Biochemist: A phenylalanine on a strand of this target sits among loops, near a helix rich in charged side chains. The protein is the mRNA interferase of Curtobacterium sp. Leaf261, and the binder is an antibody Fv.

The target sequence is: MVIRRGDVHWARLTQTDGLVKRRPVLVVQADRFNRSRIGSVLVVPLTSNTAAGEYPGNVFVPSSVSGLARDSVVTTPEVRSLQRHEVDERIAELPLSLVRDVDRGLRLVLGL

The starting design is: VH: EVQLLESGGGLVQPGGSLRLSCAASGFPFEFLRMNWVRQAPGKGLEWVSSIDFIGGEIYYADSVKGRFTISRDNSKNTLYLQMNSLRAEDTAVYYCAGQLSNGRFGVWGQGTTVTVSS VL: DIQMTQSPSSLSASVGDRVTITCRSSQRIEIQVNWYQQKPGKAPKLLIFVSTVLASGVPSRFRGSGSETDFTLTISGLQPEDSATYYCQQGYSDVLTFGGGTKVEIK

Predicted starting complex, target first:
């Protein structure tokens, strides 16, 4: 399976209550790392709770470009490290301008 | 609740200078890209300038480059616009606007009026 | 700079009508178009962003669509309070631009 920065995948995430749920994630790891033998992938979850889009650094993603049933929000503070085997099928490739919006949000939340 | 309030507008002669301020409250100001947007009487909206969270990225409309300087003081939650070499065509209501993700202006002030006239 | 050409410049319609406003960009901008409503003497208000997403508190009679270069704002079931000027704005470039505006009047 090819993992590329800016793609939306299904992934198996451990929730705060300890349960594992299948959730959409955006790959934010650089492609040089994605093409390497590293076993981990940095991702950011998407949520259908669109009220989250009012939070600084978060990015709205319309369903028309995410391949998801509902509009969603990339929650930039929730950067996660997953094992490659926890990343499931690709859903969509985001438009580059939305990836740039996410990049700006990541710089804000990470203090870069 | 987020609020923006512009000040510093007034009447000024061509070639003069004016400094606009925008005071922010009800949110962490440093989390917004800040913008000035102006509207000449009876005309449409014109974006003037933007400044990123800490001032590292600054952009200007061609019509104001070299004459206007945007700045911010995050410790005072205040955005500024220094306007030099003013021209009659700079006459407008000047809005300060907070830019959220996706390039959208989600928070607007009420505007301050600048009149450049002999 | 990316030019945003908005049409019509004005229109007059009746309560209950469907109104369509168009905005064309001078280059491909994916879905990065925002729409604003402005009433006389007031600051603009965000209606729609990223072509299709309704801003909080905006009635569902407002709908946005389009991608790349051609974008539309549709008001289905026009109401008296919708009398205003509407602007598109591209959020694709760091140098932002607005369309020229469309004044909507109620007959």
């Amino acid at each position: 399976m090819v993992i590329r920065r800016g793609d939306v995948h299904w992934a198996r995430l451990t929730q705060t209550d300890g349960l594992v749920k299948r959730r959409p994630v955006l790959v934010v790891q650089a492609d040089r790392f994605n093409r390497s033998r590293i076993g981990s992938v940095l991702v950011v979850p998407l949520t259908s709770n669109t009220a989250a889009g009012e939070y600084p650094g978060n990015v709205f993603v319309p369903s028309s470009v995410s391949g998801l049933a509902r509009d969603s929000v990339v929650t930039t503070p929730e950067v996660r490290s997953l094992q490659r085997h926890e990343v499931d099928e690709r859903i969509a490739e985001l438009p580059l301008s939305l990836v740039r919006d996410v990049d700006r949000g990541l710089r804000l939340v990470l203090g870069l | 609740e987020v609020q923006l309030l512009e000040s510093g507008g007034g009447l000024v002669q061509p070639g003069g200078s004016l400094r606009l301020s925008c005071a922010a409250s009800g949110f962490p100001f440093e989390f917004l890209r800040m913008n000035w947007v102006r509207q000449a009487p009876g005309k449409g909206l014109e974006w003037v300038s933007s400044i990123d969270f800490i001032g590292g990225e600054i952009y200007y409309a061609d019509s104001v480059k070299g004459r206007f300087t945007i700045s911010r003081d995050n410790s005072k939650n205040t955005l500024y616009l220094q306007m030099n070499s003013l021209r009659a065509e700079d006459t407008a209501v000047y809005y300060c606007a907070g830019q959220l993700s996706n390039g959208r202006f989600g928070v607007w002030g009420q505007g301050t009026t600048v009149t450049v006239s002999s | 700079d990316i030019q945003m050409t908005q049409s019509p410049s004005s229109l007059s319609a009746s309560v209950g009508d469907r109104v369509t406003i168009t905005c064309r960009s001078s280059q491909r901008i994916e879905i990065q178009v925002n729409w604003y409503q402005q009433k006389p003497g007031k600051a603009p208000k965000l209606l729609i962003f990223v072509s299709t997403v309704l801003a909080s508190g905006v009635p569902s009679r407002f709908r946005g669509s389009g991608s790349e270069t051609d974008f539309t704002l549709t008001i289905s079931g026009l109401q008296p309070e919708d009398s205003a000027t509407y602007y598109c704005q591209q959020g694709y470039s760091d140098v932002l631009t607005f369309g020229g505006g469309t004044k909507v009047e109620i007959k």

How should I read the results?

Structural biologist: Structures and outcomes alike are computed, not measured, with effects on binding inferred from modelled interfaces. Numbering is sequential along each chain. H: and L: mark the antibody's heavy and light chains, and unprefixed residues are the target's.

Biochemist: The first mutant has H:Arg33 to Gln and L:Tyr92 to Glu. What happens?

Structural biologist: H:Arg33, in CDR-H1, lies against Arg104 despite their like charges. L:Tyr92, in CDR-L3, rests on Ser97, and its backbone hydrogen-bonds to Arg100. The mutant scores below the start. H:Gln33 hardly reaches Arg104, and L:Glu92 gains a hydrogen bond to Ser97 while L:Glu30 loses its bonds there. The glutamates may compete for that serine.

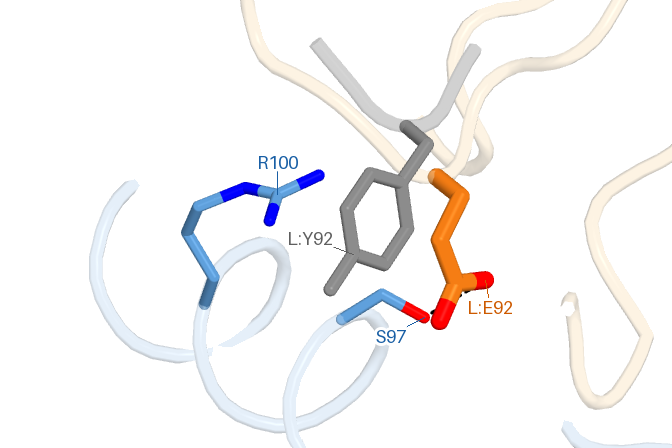
L:Tyr92 to Glu beside Ser97 and Arg100, with the old side chain gray, the new one orange and target residues blue. Dashes in these pictures mark polar contacts in a single prediction; the discussion ignores those that don't recur across predictions.

Biochemist: What about H:Glu57 to Ser with H:Ser101 to Lys?

Structural biologist: H:Glu57, in CDR-H2, forms a salt bridge with Arg104. H:Ser101, in CDR-H3, bonds to the Asn58 backbone and touches Val59. The pair is predicted to diminish binding. The bridge disappears, and H:Lys101 lies against Gly57, Val59 and Arg104. Removing an acid and adding a base near that arginine is probably unfavorable.

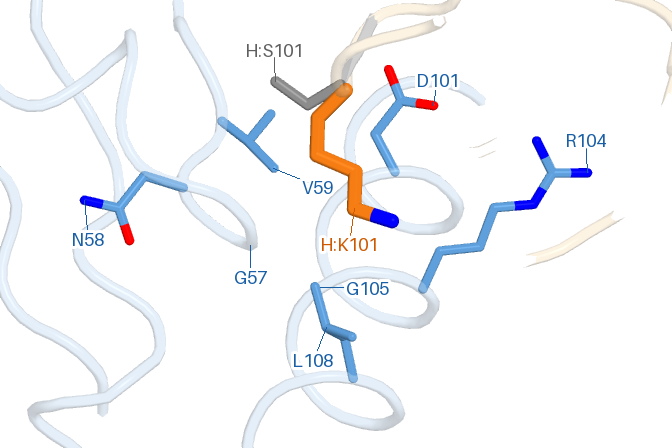
H:Ser101 to Lys, with Gly57, Asn58, Val59 and Arg104.

Biochemist: And L:Ile31 to Val with L:Gln32 to Lys, in CDR-L1?

Structural biologist: L:Ile31 covers Pro62 and Val65, while L:Gln32 hydrogen-bonds to Ser97 and Asp101 on the helix. This is predicted to be deleterious. The shorter valine keeps only Val65. The lysine pairs with Asp101 but also approaches Arg100, so repulsion and lost packing may outweigh the new salt bridge.

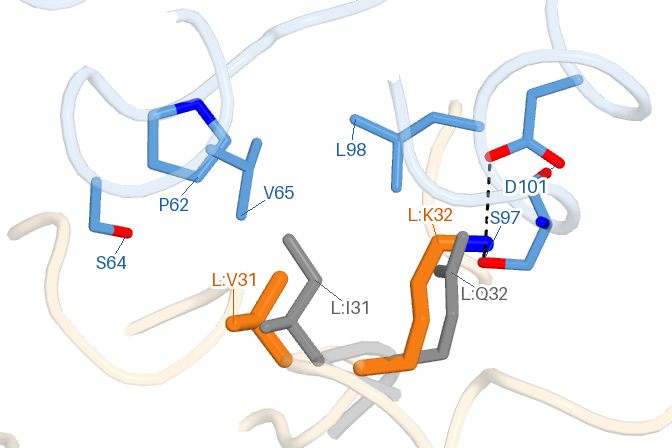
L:Ile31 to Val and L:Gln32 to Lys, with Pro62, Val65, Ser97 and Asp101.

Biochemist: Suppose instead L:Ile31 to Gly and L:Gln32 to Glu?

Structural biologist: The same nonpolar patch and helix bonds are at stake, and the mutant scores below the start. Glycine has no lasting contact. L:Glu32 still bonds to Ser97 but puts negative charge beside Asp101, and L:Glu30 loses its bonds to Leu96 and Ser97. New CDR-H3 contacts apparently cannot compensate.

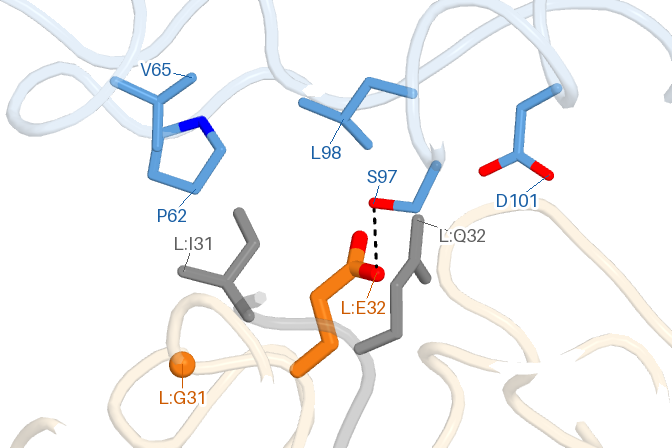
L:Ile31 to Gly and L:Gln32 to Glu, with Pro62, Val65, Ser97 and Asp101.

Biochemist: How do H:Phe53 to Met and L:Tyr92 to Gln fare?

Structural biologist: The heavy-chain ring, in CDR-H2, rests on Leu108, and the light-chain ring on Ser97. Replacing both is predicted to be harmful. The new residues keep the same partners, though H:Arg33 no longer presses against Arg104. The contacts offer no clear explanation.

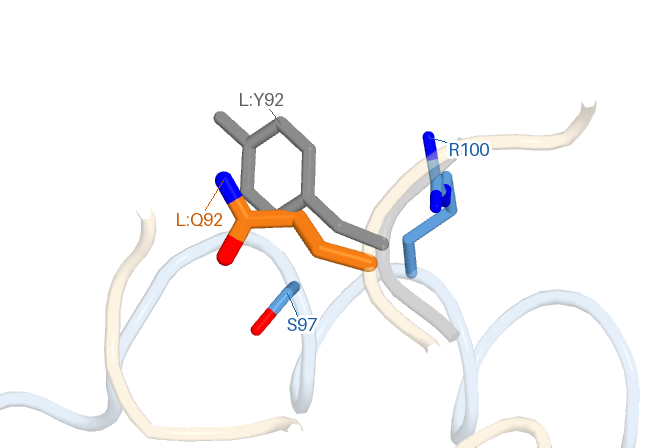
L:Tyr92 to Gln, with Ser97 and Arg100.

Biochemist: What of H:Phe31 to Leu with H:Ser101 to Asn?

Structural biologist: H:Phe31, in CDR-H1, touches Pro56, and H:Ser101 meets Asn58 and Val59. This mutant is predicted to boost binding and becomes the best design so far, so both substitutions carry forward. H:Leu31 reaches Leu108 as well as Pro56. H:Asn101 hydrogen-bonds to the backbone of Gly53, Tyr55, Gly57 and Asn58, and H:Arg104 gains a salt bridge with the target's Glu54. An amide both donates and accepts hydrogen bonds, which plausibly suits exposed backbone, but neither substitution can claim the gain alone.

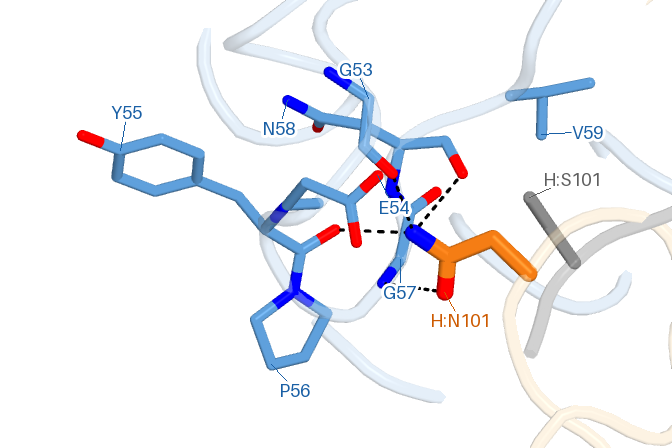
H:Ser101 to Asn, with the target segment from Gly53 to Val59.

Biochemist: From there, what about H:Asn101 to Gly and L:Asp94 to Asn?

Structural biologist: H:Asn101 holds that backbone, and L:Asp94, in CDR-L3, forms a salt bridge with Arg104. The change is predicted to be neutral and is not kept. H:Gly101 only grazes Asn58, L:Asn94 only grazes Arg104, and H:Glu57 loses its bridge too. New contacts from H:Arg104 to Gly53 and Phe60 may offset these losses.

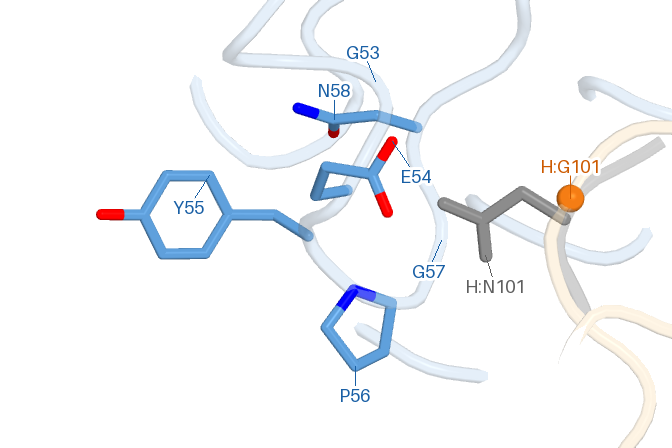
H:Asn101 to Gly, with the target segment from Gly53 to Asn58.

Biochemist: And H:Asn101 to Tyr with L:Gln32 to Ile?

Structural biologist: Both amides make hydrogen bonds, one around Asn58 and the other to Ser97 and Asp101. The mutant scores far below the best design so far. The tyrosine lies across Gly57, Asn58, Val59 and Asp101, and the isoleucine touches Ser97, neither forming hydrogen bonds. H:Asn102 also leaves Phe60 for Asp101. Bulk seems a poor replacement for polar contacts here.

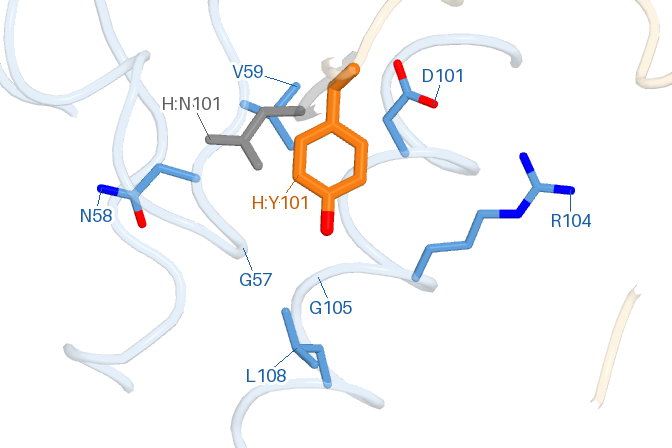
H:Asn101 to Tyr, with Gly57, Asn58, Val59 and Asp101.

Biochemist: What follows from L:Ile31 to Phe and L:Phe49 to Ser?

Structural biologist: L:Ile31 now touches Pro62, Val65 and Leu98, while the framework residue L:Phe49 meets Phe60, the phenylalanine on the strand. The pair is predicted to be strongly deleterious. L:Phe31 adds Pro95 and L:Ser49 still touches Phe60, but H:Asn101 loses its bonds to Gly53 and Tyr55. The new ring may shift the fit, and serine presumably covers Phe60 poorly.

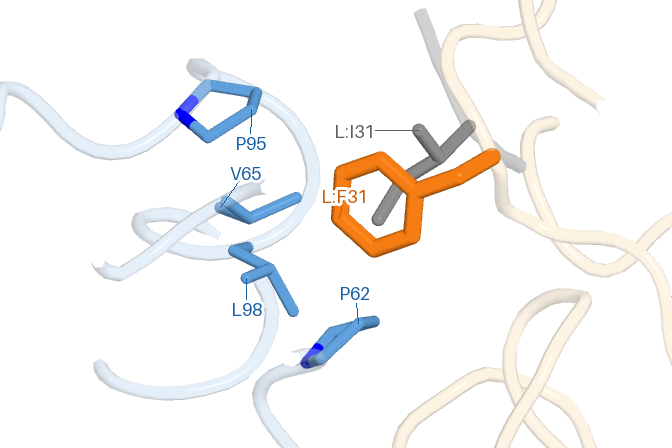
L:Ile31 to Phe, with Pro62, Val65, Pro95 and Leu98.

Biochemist: How about L:Gly91 to Asp with L:Tyr92 to Gln?

Structural biologist: Both residues bond to Arg100 through their backbones, and the tyrosine touches Ser97. The pair is predicted to be harmless, but brings no gain and is dropped. The backbone bonds persist, and L:Asp91 adds a salt bridge to Arg100. Its closeness to Asp101 and the lost packing on Ser97 may cancel that benefit.

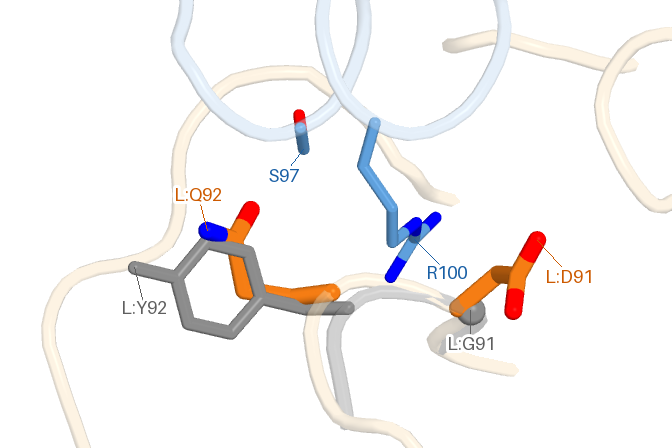
L:Gly91 to Asp and L:Tyr92 to Gln, with Ser97 and Arg100.

Biochemist: What do L:Glu30 to Leu and L:Thr52 to Glu do?

Structural biologist: L:Glu30, in CDR-L1, touches Pro95 and bonds to the backbone of Leu96 and Ser97 and to the serine's hydroxyl. L:Thr52, in CDR-L2, just brushes Pro62. Binding is predicted to diminish sharply. The antibody cannot be placed reliably, so its new contacts are unknown. A carboxylate suits the free backbone NH groups at the start of a helix, and leucine's inability to cap them may contribute.

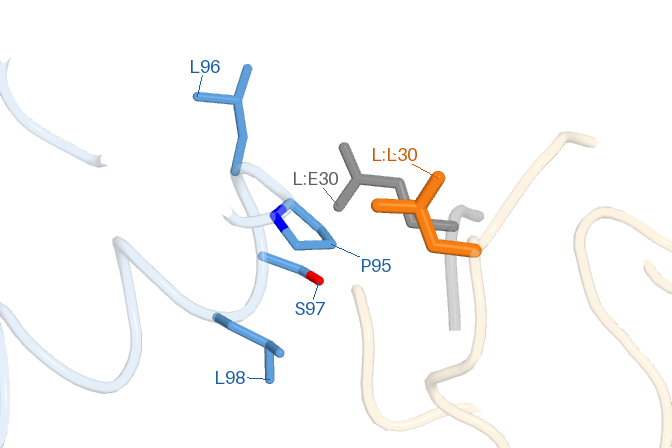
L:Glu30 to Leu, with Pro95, Leu96, Ser97 and Leu98.

Biochemist: And L:Ile31 to Phe alongside L:Val50 to Ile?

Structural biologist: L:Ile31 sits on Pro62, Val65 and Leu98, and L:Val50, in CDR-L2, shares Pro62. This mutant scores far below the best design so far. L:Phe31 adds Pro95 and L:Ile50 adds Phe60, yet H:Asn101 loses its Tyr55 bond and H:Asn102 leaves Val59. Both mutants with L:Phe31 disturb CDR-H3 contacts, suggesting that the ring is too large, though it never appears alone.

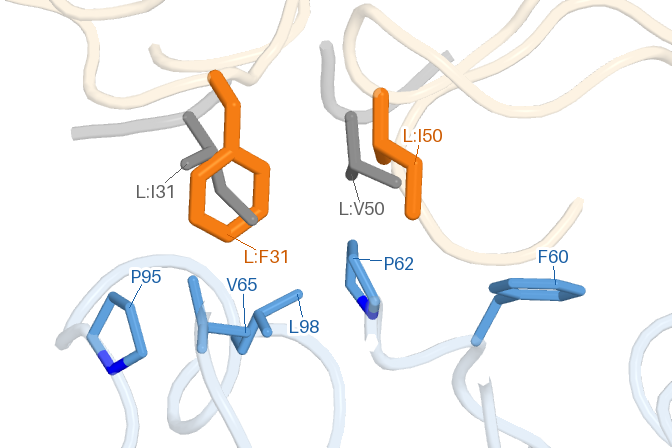
L:Ile31 to Phe and L:Val50 to Ile, with Phe60, Pro62, Val65 and Pro95.

Biochemist: What about H:Phe53 to His and L:Val53 to Leu?

Structural biologist: H:Phe53 leans on Leu108, and L:Val53, in CDR-L2, on Phe60 and Pro62. The pair is predicted to be beneficial, and both join the best design so far. Histidine keeps Leu108, while leucine keeps its partners and extends to Asp71, although H:Asn101 loses its Gly57 bond. Fuller coverage around Phe60 may help, as may a more polar ring by Leu108.

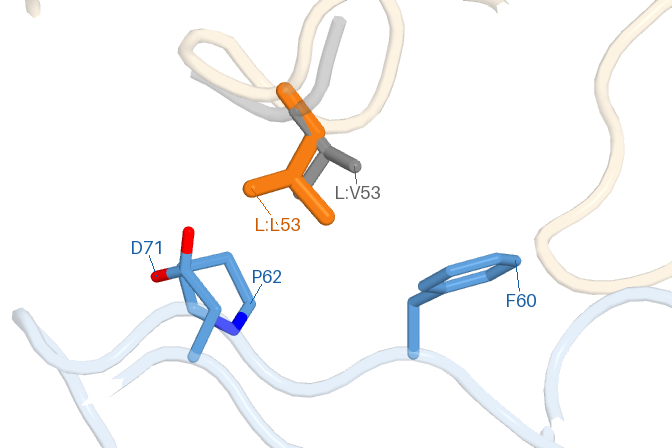
L:Val53 to Leu, with Phe60, Pro62 and Asp71.

Biochemist: On that background, how do L:Glu30 to Tyr and L:Leu53 to Ile fare?

Structural biologist: The glutamate caps the helix at Leu96 and Ser97, and the leucine spans Phe60, Pro62 and Asp71. Changing them is predicted to be harmful. Tyrosine rests on Pro95 and Ser97 without hydrogen bonds, isoleucine misses Asp71, and H:Glu57 loses its salt bridge. The missing cap is one likely cost.

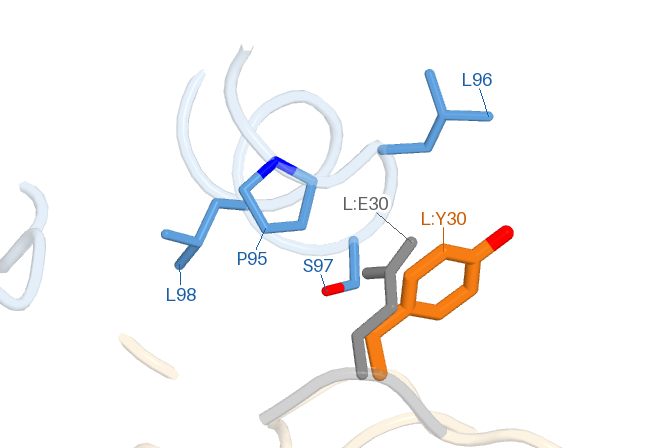
L:Glu30 to Tyr, with Pro95, Leu96, Ser97 and Leu98.

Biochemist: And H:Arg33 to Gly with L:Ile31 to Arg?

Structural biologist: H:Arg33 is near Arg104, and L:Ile31 covers Pro62 and Val65. The result scores far below the best design so far. Glycine makes no stable contact, L:Arg31 keeps only Val65, and the H:Glu57 bridge to Arg104 breaks. Putting charge on a nonpolar patch, and perhaps loosening CDR-H1, may outweigh any relief from repulsion.

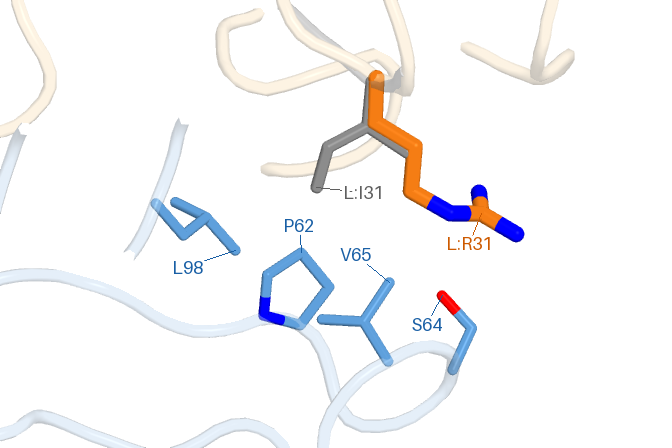
L:Ile31 to Arg, with Pro62, Ser64, Val65 and Leu98.

Biochemist: What happens with H:Arg33 to Phe and L:Asp94 to Asn?

Structural biologist: Both face Arg104, the arginine as a like charge and the aspartate in a salt bridge. The mutant scores about level with the best design so far, which stays unchanged. H:Phe33 lies against Arg104, and L:Asn94 hydrogen-bonds to it. Removing a repulsion and softening an attraction may balance out.

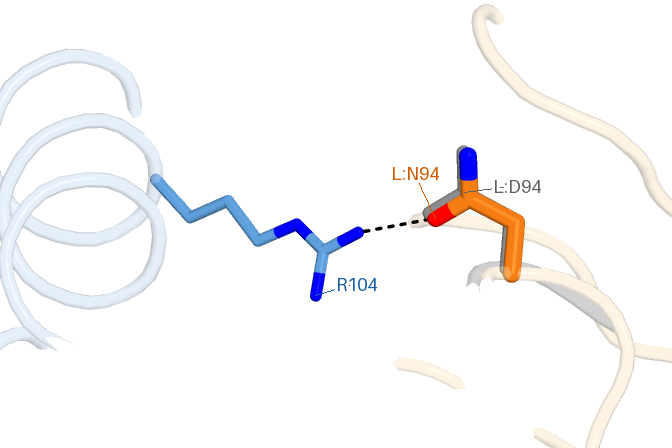
L:Asp94 to Asn, with Arg104.

Biochemist: How about L:Glu30 to Trp with L:Gln32 to Arg?

Structural biologist: Between them, the original residues hydrogen-bond to Leu96, Ser97 and Asp101. The substitutions are predicted to diminish binding greatly. Tryptophan touches only Pro95. Arginine meets Ser97 and pairs with Asp101, but comes close to Arg104. That salt bridge probably cannot repay the repulsion and the lost hydrogen bonds.

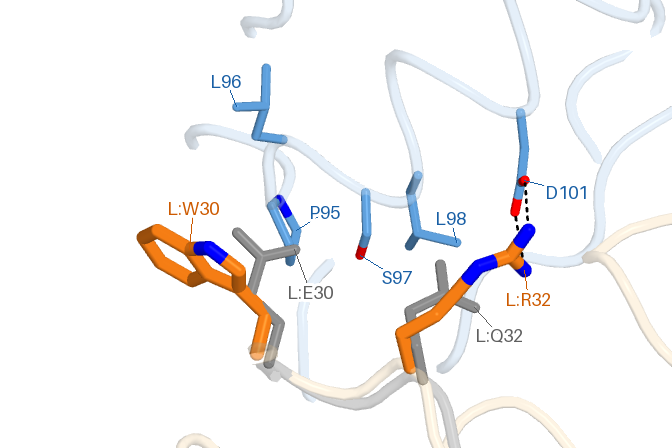
L:Glu30 to Trp and L:Gln32 to Arg, with Pro95, Leu96, Ser97 and Asp101.

Biochemist: Which design is best overall?

Structural biologist: The one combining H:Phe31 to Leu, H:Ser101 to Asn, H:Phe53 to His and L:Val53 to Leu. It scores far above the start, and its interface is confidently predicted.

Its sequence is: VH: EVQLLESGGGLVQPGGSLRLSCAASGFPFELLRMNWVRQAPGKGLEWVSSIDHIGGEIYYADSVKGRFTISRDNSKNTLYLQMNSLRAEDTAVYYCAGQLNNGRFGVWGQGTTVTVSS VL: DIQMTQSPSSLSASVGDRVTITCRSSQRIEIQVNWYQQKPGKAPKLLIFVSTLLASGVPSRFRGSGSETDFTLTISGLQPEDSATYYCQQGYSDVLTFGGGTKVEIK

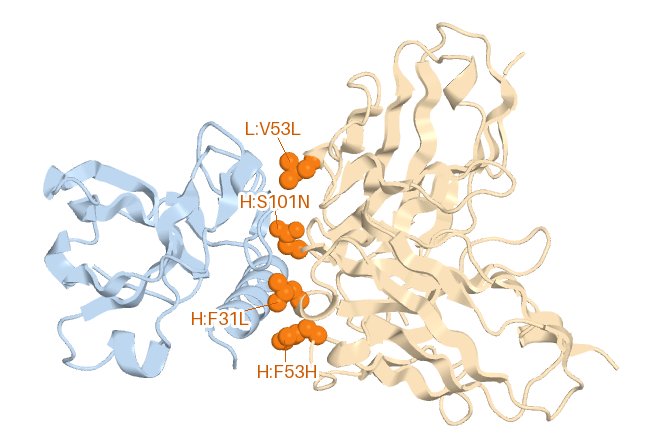
The final complex, with the target pale blue, the binder pale orange and side chains that differ from the start as orange spheres.

Biochemist: So what does this target want from a binder?

Structural biologist: The substitutions all come in pairs, so preferences at single positions are inferences. On the helix, the predictions favor a capping carboxylate at L:Glu30 and a neutral amide at L:Gln32 linking Ser97 and Asp101. Across Phe60, Pro62 and Val65, they favor fitted nonpolar side chains: L:Ile31, L:Phe49, L:Val50 and L:Leu53.

Against the loop around Asn58, they favor a compact residue such as H:Asn101, though glycine is tolerated in one pairing. H:Asn102 holds the Phe60 backbone, while H:Leu31 and H:His53 cover Leu108. H:Glu57 and L:Asp94 complement Arg104, but their salt bridges appear negotiable.

The predictions argue against nonpolar or aromatic replacements for L:Glu30, changes of size or charge at L:Ile31, and bulky replacements for H:Asn101. They also disfavor either charge at L:Gln32, probably because Arg100, Asp101 and Arg104 lie so close together that either sign meets its like.